# Fitting a minibinder to a helical face of a ketopantoate reductase

How can a small protein cover greasy side chains when polar groups lie scattered among them? That was the problem on this mostly helical surface of a ketopantoate reductase family protein from Pseudoalteromonas. All structures and binding effects here came from computation, and none should be taken as an experimental result.

The target: MQTHFPQCAIHENIQLLRWQKLLVNVAINPISARENVDNGVLRQPFFASEILGLLNEAVWIANQNGVTISLSDALELAYQVMQQTAQNRSSMRQDIHLKRETEIDAICGFICRQAQQKGKQTPFNARLLTQIQKKSA

The 74-residue starting binder: MRLRRRDREAYREFLRWVREAARQLAEIIDDDDDDGDGGFGRFYSKEELIEAKRILVKLLLKQFKEDLEEEERQ

Predicted complex (target, then binder):
């Protein structure tokens, strides 16, 4: 009885955790890199609408890929991570500082390509993709 | 709450940014309207976006309160 159910639950948790990590990265990495700030600074109201826009697009894509995550839960998770890692530099911010290629294509670019395959535009993720590509050129 | 003039000004600035966030959310909703030109449909229902906006305002207010309490301890 135990052999399949625990393994199935483990695989579902892993996929959910991978998508949750991607969503948190969407909310934090491109903005923190663009602004050259620690993650906790993104909790300022100035960034709130951009974070909502990014997650509105990305959460929908996550749900098209076999997980169930509400936009509200994704917002709560992202702000929780911003608080818990408030003094951290994102890896993308460090990549820009070191003049290296960033993961922006694997983060915002991925969201844009997934949405395009479903006939959707992602203006918030597309804008951040362009902005970060310009800074790393 | 014993808000000084600077704290009242900070709160009014905060509310201005919340109104700006709501305006930009309305733009997301308007961009999701089906115009029939092969563009994008809506990502989420208005109910879901209203709930997300409510949660966002709650998170921002919580942070504003926490920032004031932290300043008092210093």

The binder touched the target with two helices and the loop between them. Each candidate was built on the reference, the best design so far, and compared with it. Substitutions always refer to the binder.

## p.Gly41Asp and p.Ala52Asn

We begin with p.Gly41Asp and p.Ala52Asn, predicted to reduce binding. In the reference, the loop's Gly41 made a backbone hydrogen bond to target Lys120, and Ala52 of the second helix rested against target Leu71. The candidate had no reliable pose. Lost loop flexibility or a polar amide beside leucine could have been responsible.

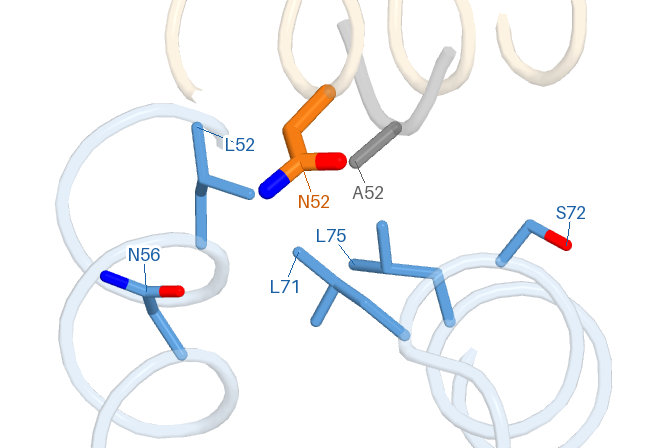
p.Ala52Asn near target Leu52, Leu71 and Leu75, with the old side chain gray, the new one orange and target residues blue. These views use one predicted model apiece and draw its polar contacts as dashes; only those that persist from model to model count as bonds in the text.

## p.Glu51Val and p.Ala52Gly

With p.Glu51Val and p.Ala52Gly in place, the binder was predicted to underperform the reference. Glu51 had only grazed target Ser72. Glycine removed the methyl group that met target Leu71 and may have loosened the helix, although no dependable pose emerged to check this.

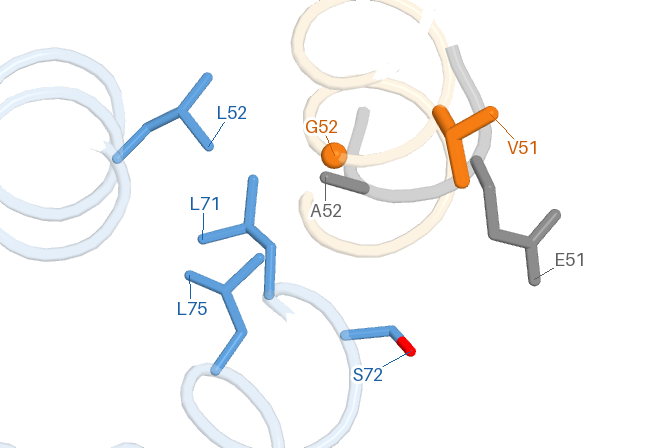
p.Ala52Gly and p.Glu51Val near target Leu71 and Ser72.

## p.Ile28Val

Once p.Ile28Val was introduced, binding was expected to decrease. Ile28, in the first helix, had packed against target Phe124. Removing a single carbon left the placement uncertain, suggesting that isoleucine's reach mattered.

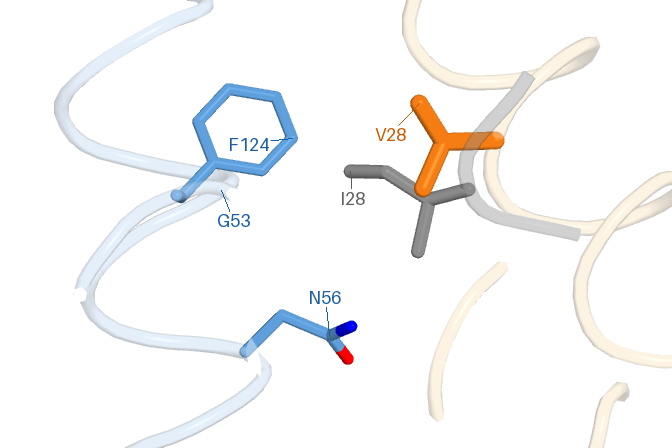
p.Ile28Val, laid onto the earlier pose, near target Asn56 and Phe124.

## p.Phe40Leu and p.Leu49Val

When p.Phe40Leu and p.Leu49Val were applied, the model indicated a weaker association. The loop's Phe40 had brushed target Gly119 and Gln121, while Leu49 of the second helix lay against target Asn56. Both replacements were smaller, perhaps leaving gaps, and no convincing pose remained.

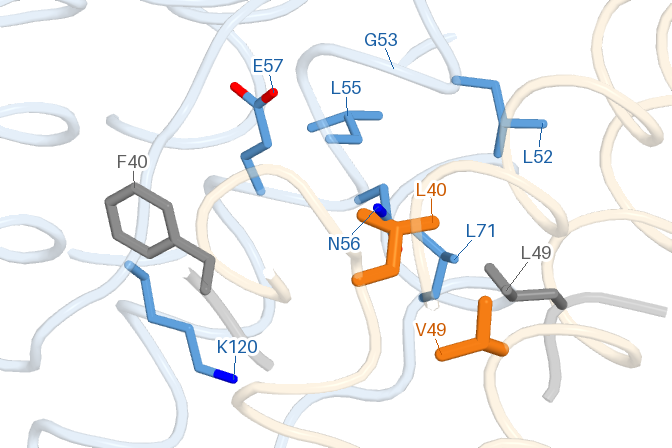
p.Phe40Leu and p.Leu49Val, laid onto the earlier pose, near target Asn56 and Lys120.

## p.Trp17Glu and p.Asp32Tyr

For p.Trp17Glu with p.Asp32Tyr, the prediction was favorable. In the first helix, Trp17 had covered target Pro45 and Phe46, and glutamate kept only the proline contact. Asp32 had scarcely reached target Asn56, whereas tyrosine packed against it and formed a hydrogen bond. The longer side chain plausibly helped, though neither substitution was tested alone. This candidate became the reference.

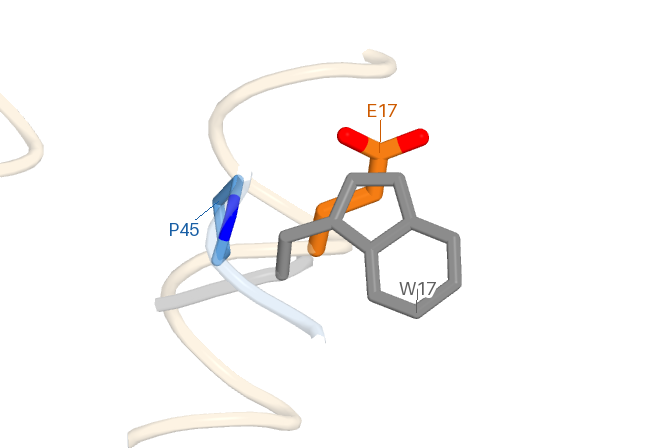
p.Trp17Glu beside target Pro45, with the old binder laid onto the new pose.

## p.Gln24Glu and p.Leu60Asn

Next came p.Gln24Glu and p.Leu60Asn, where the predicted call was reduced binding. Glu24 hydrogen-bonded to target Ser49, which glutamine had only skimmed. Asn60, in the second helix, retained leucine's contact with target Pro45 and bonded to the backbone of target Arg43. However, binder Gln63 lost its own bond to that backbone, and binder Ile28 left target Phe124, possibly cancelling the gains.

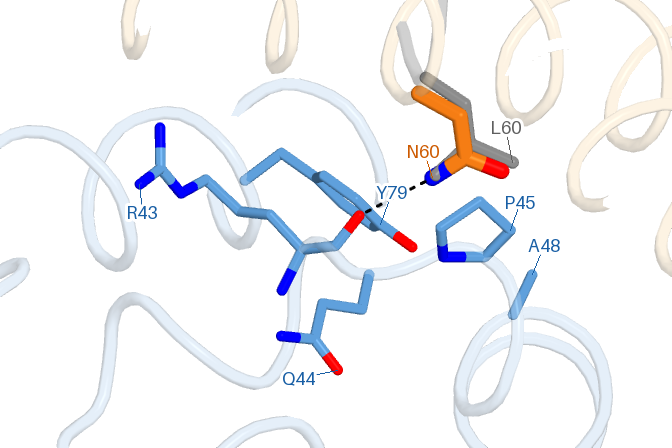
p.Leu60Asn near target Arg43, Pro45 and Tyr79.

## p.Gln24Arg, p.Leu56Phe and p.Leu60Ala

Carrying p.Gln24Arg, p.Leu56Phe and p.Leu60Ala, the binder fell far short of the reference in the prediction. Gln24 had made only glancing contacts, but Leu56 had nestled among target Ala48, Leu75 and Tyr79, and Leu60 had covered target Pro45. Crowding at one position and a gap at the next might explain why no credible pose was found.

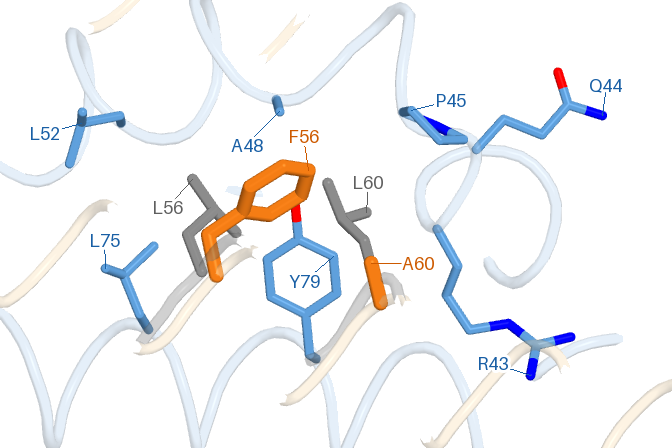
p.Leu56Phe and p.Leu60Ala near target Pro45, Ala48, Leu75 and Tyr79.

## p.Leu56Lys and p.Glu66Lys

With p.Leu56Lys and p.Glu66Lys, binding was expected to drop sharply. Glu66, late in the second helix, had just reached target Gln83. The likelier trouble was placing a charge in Leu56's hydrophobic niche, but the pose was too uncertain to tell.

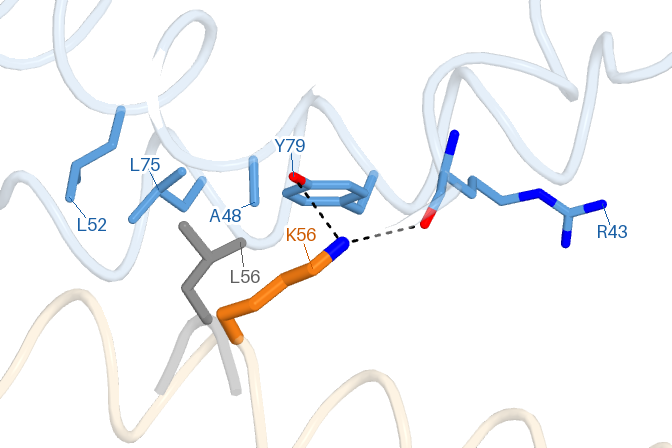
p.Leu56Lys near target Ala48, Leu75 and Tyr79.

## p.Leu25Met

Applying p.Leu25Met strengthened the modelled interaction. Like leucine, methionine packed from the first helix against target Ser49 and Leu52. Elsewhere, binder Leu56 lost target Leu75, and binder Gln63 lost its bond to the target Arg43 backbone. The contacts therefore did not explain the gain, though a flexible side chain may have fitted more comfortably. Met25 was carried forward.

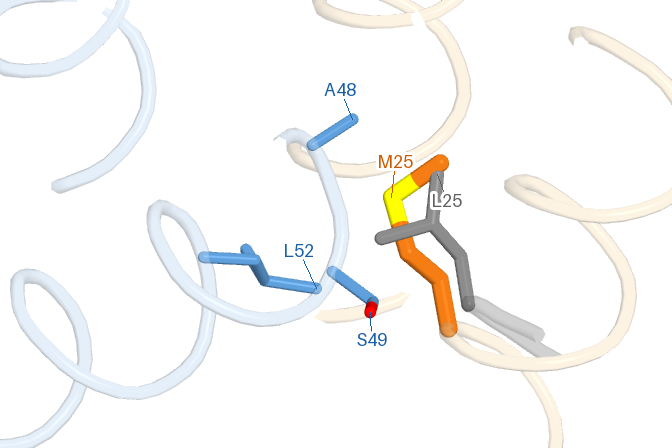
p.Leu25Met beside target Ser49 and Leu52.

## p.Phe43Tyr, p.Tyr44Glu and p.Leu59Ile

The combination of p.Phe43Tyr, p.Tyr44Glu and p.Leu59Ile was computed to be favorable. In the loop, Tyr43 kept phenylalanine's packing against target Glu57, Trp60 and Lys120, trading a hydrogen bond with Trp60 for one with the target Gln121 backbone. Glu44 gave up tyrosine's extensive packing and its bonds to target Trp60 and Asn63.

In the second helix, Ile59 added target Leu75 to the existing Glu76 and Tyr79 contacts. Binder Leu56 regained target Leu75, and binder Leu60 reached target Tyr79. Better helix packing may have outweighed the loop's losses. All three substitutions entered the reference.

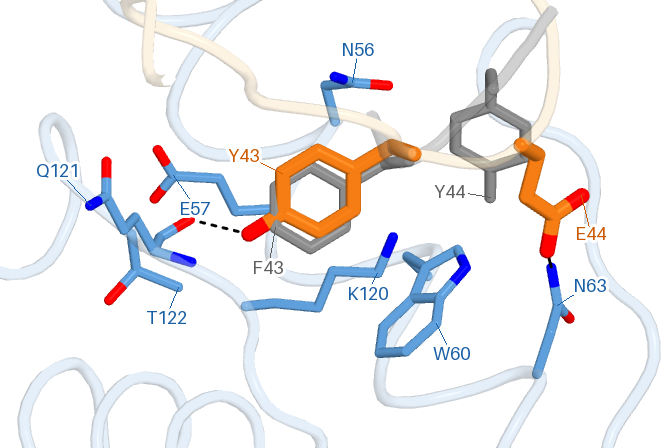
p.Phe43Tyr and p.Tyr44Glu near target Glu57, Trp60, Asn63 and Gln121.

## p.Met25Gln, p.Asp37Ser and p.Glu66Ser

For p.Met25Gln, p.Asp37Ser and p.Glu66Ser, the predicted call was greatly reduced binding. Gln25 kept methionine's partners but brought a polar amide against target Leu52, probably a poorer match. The loop's position 37 stayed peripheral, while Ser66 lost glutamate's hydrogen bond to target Gln83. Binder Tyr43 also slipped off target Trp60.

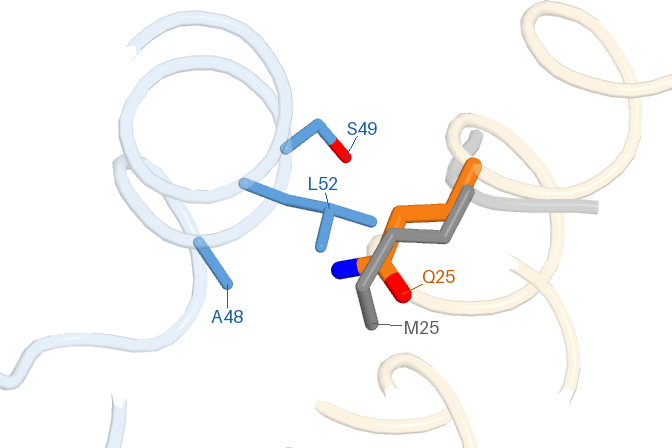
p.Met25Gln beside target Ser49 and Leu52.

## p.Glu44Trp, p.Ala52Leu and p.Glu66Thr

With p.Glu44Trp, p.Ala52Leu and p.Glu66Thr in place, the modelled binder trailed the reference. Trp44 packed against target Leu52, Gly53 and Phe124, where glutamate had only brushed target Trp60 and Asn63. The new leucine exchanged target Leu71 for target Leu52, and Thr66 lost the bond to target Gln83. The pose shifted, perhaps to accommodate the bulk, and binder Val18, Ala21 and Met25 lost packing contacts.

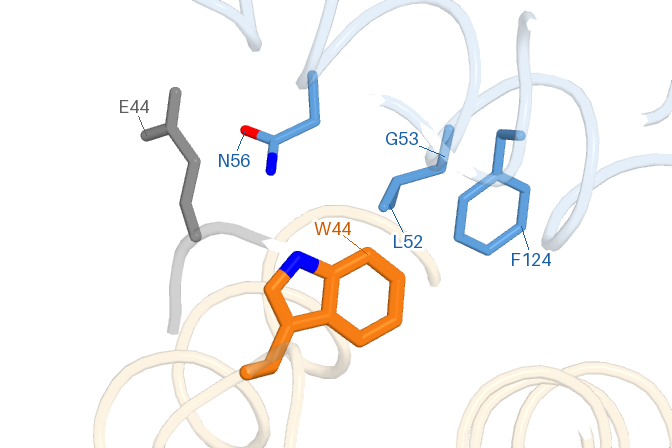
p.Glu44Trp near target Leu52, Gly53 and Phe124, with the old binder laid onto the new pose.

## p.Ile55Leu and p.Leu60Asn

Once p.Ile55Leu and p.Leu60Asn were made, binding was expected to decline. Leu55, in the second helix, preserved isoleucine's contacts with target Ser72 and Glu76. Asn60 again bonded to the target Arg43 backbone but lost target Tyr79. Binder Gln63 lost its hydrogen bonds to both residues, suggesting a costly exchange.

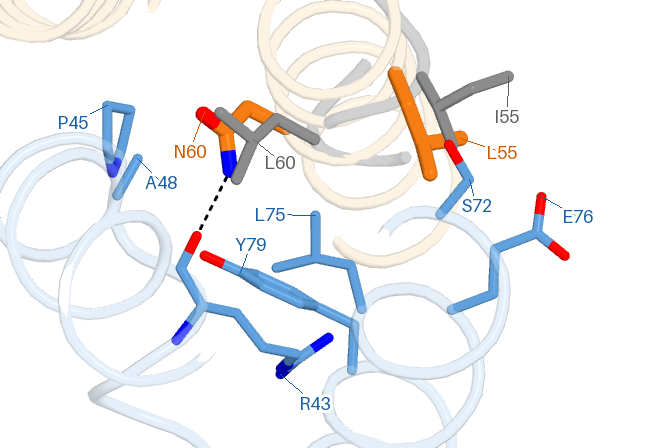
p.Leu60Asn and p.Ile55Leu near target Arg43, Ser72, Glu76 and Tyr79.

## p.Gln24Glu, p.Asp37Val and p.Ile59Tyr

Applying p.Gln24Glu, p.Asp37Val and p.Ile59Tyr markedly weakened the predicted association. Position 24 kept a hydrogen bond to target Ser49, and Val37 made no lasting contact. Tyr59 lost target Leu75, while binder Leu60 and Gln63 lost contacts with target Tyr79. The larger ring may have disturbed the second helix's seating.

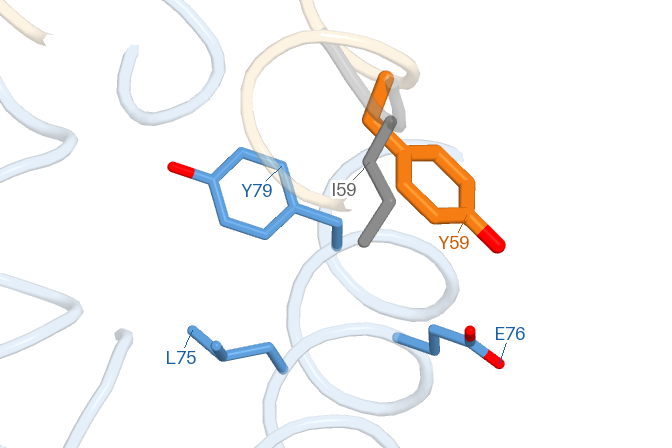
p.Ile59Tyr beside target Leu75, Glu76 and Tyr79.

## p.Leu60Asn

On its own, p.Leu60Asn was computed to be strongly unfavorable. Asparagine still met target Pro45 and bonded to the target Arg43 backbone, but leucine's packing against target Tyr79 disappeared. So did the hydrogen bonds from binder Gln63 to the target Tyr79 backbone and from binder Glu66 to target Gln83. Every candidate with Asn60 had lost, suggesting that its new bond could not replace nonpolar packing.

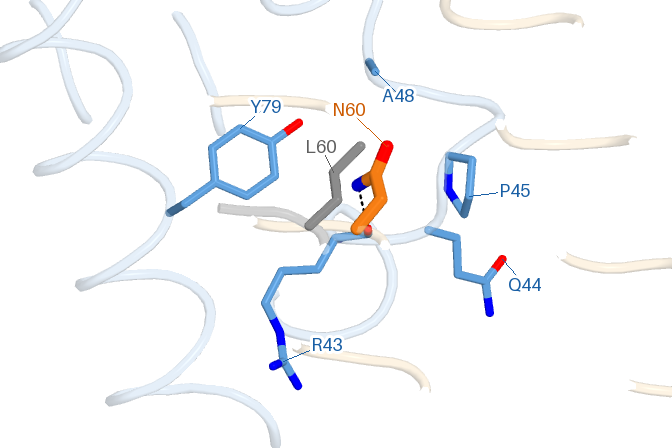
p.Leu60Asn near target Arg43, Pro45 and Tyr79.

## p.Ala21Val, p.Glu48Leu and p.Leu56Arg

For p.Ala21Val, p.Glu48Leu and p.Leu56Arg, the prediction was much poorer binding. Ala21 had sat against target Pro45, and Glu48 had no regular partner. Arginine brought bulk and charge into Leu56's niche, a plausible reason why no trustworthy pose emerged.

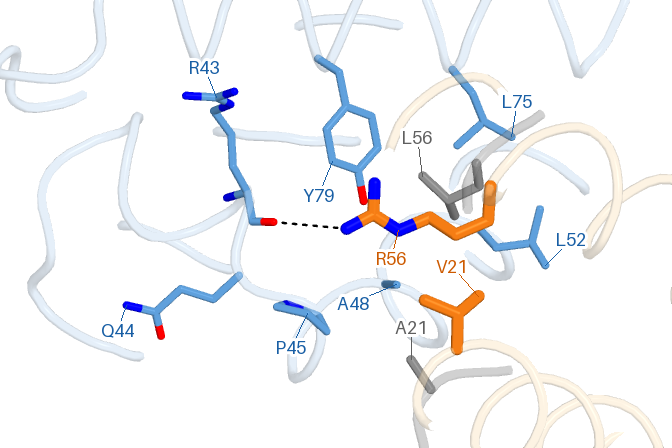
p.Leu56Arg and p.Ala21Val near target Pro45, Ala48, Leu75 and Tyr79.

## What the predictions favored

The best design combined p.Trp17Glu, p.Leu25Met, p.Asp32Tyr, p.Phe43Tyr, p.Tyr44Glu and p.Leu59Ile. It was predicted to bind far better than the start, with a confidently modelled interface.

Its sequence: MRLRRRDREAYREFLREVREAARQMAEIIDDYDDDGDGGFGRYESKEELIEAKRILVKILLKQFKEDLEEEERQ

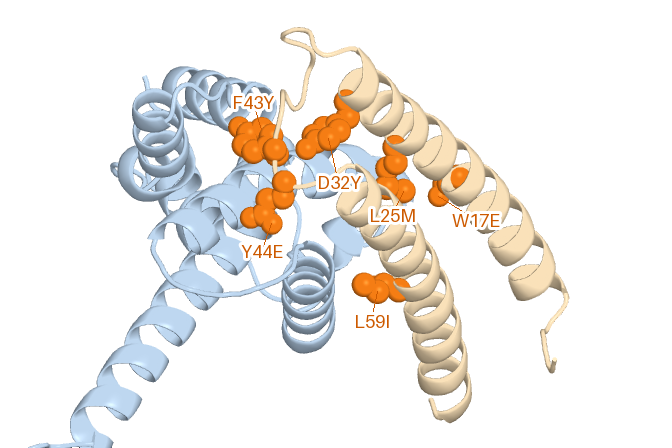
The final complex, with the target pale blue, the binder pale orange and side chains differing from the start as orange spheres.

The predictions favored aliphatic side chains at binder positions 56, 59 and 60, covering target Pro45, Ala48, Leu75 and Tyr79. They also favored methionine at 25 against target Leu52, isoleucine at 28 against target Phe124, and an aromatic ring at 43 against target Trp60. At the polar margins, binder Gln24, Gln63, Glu66 and Asp67 paired with target Ser49, Arg43 and Gln83.

The clearest things to avoid were shortening binder Ile28 and putting asparagine at 60. Candidates that replaced binder Ala52 or Leu56, or shortened Glu66, also lost, though always alongside other substitutions. Overall, the predictions favored snug nonpolar packing, with hydrogen bonds added only where they left that packing intact.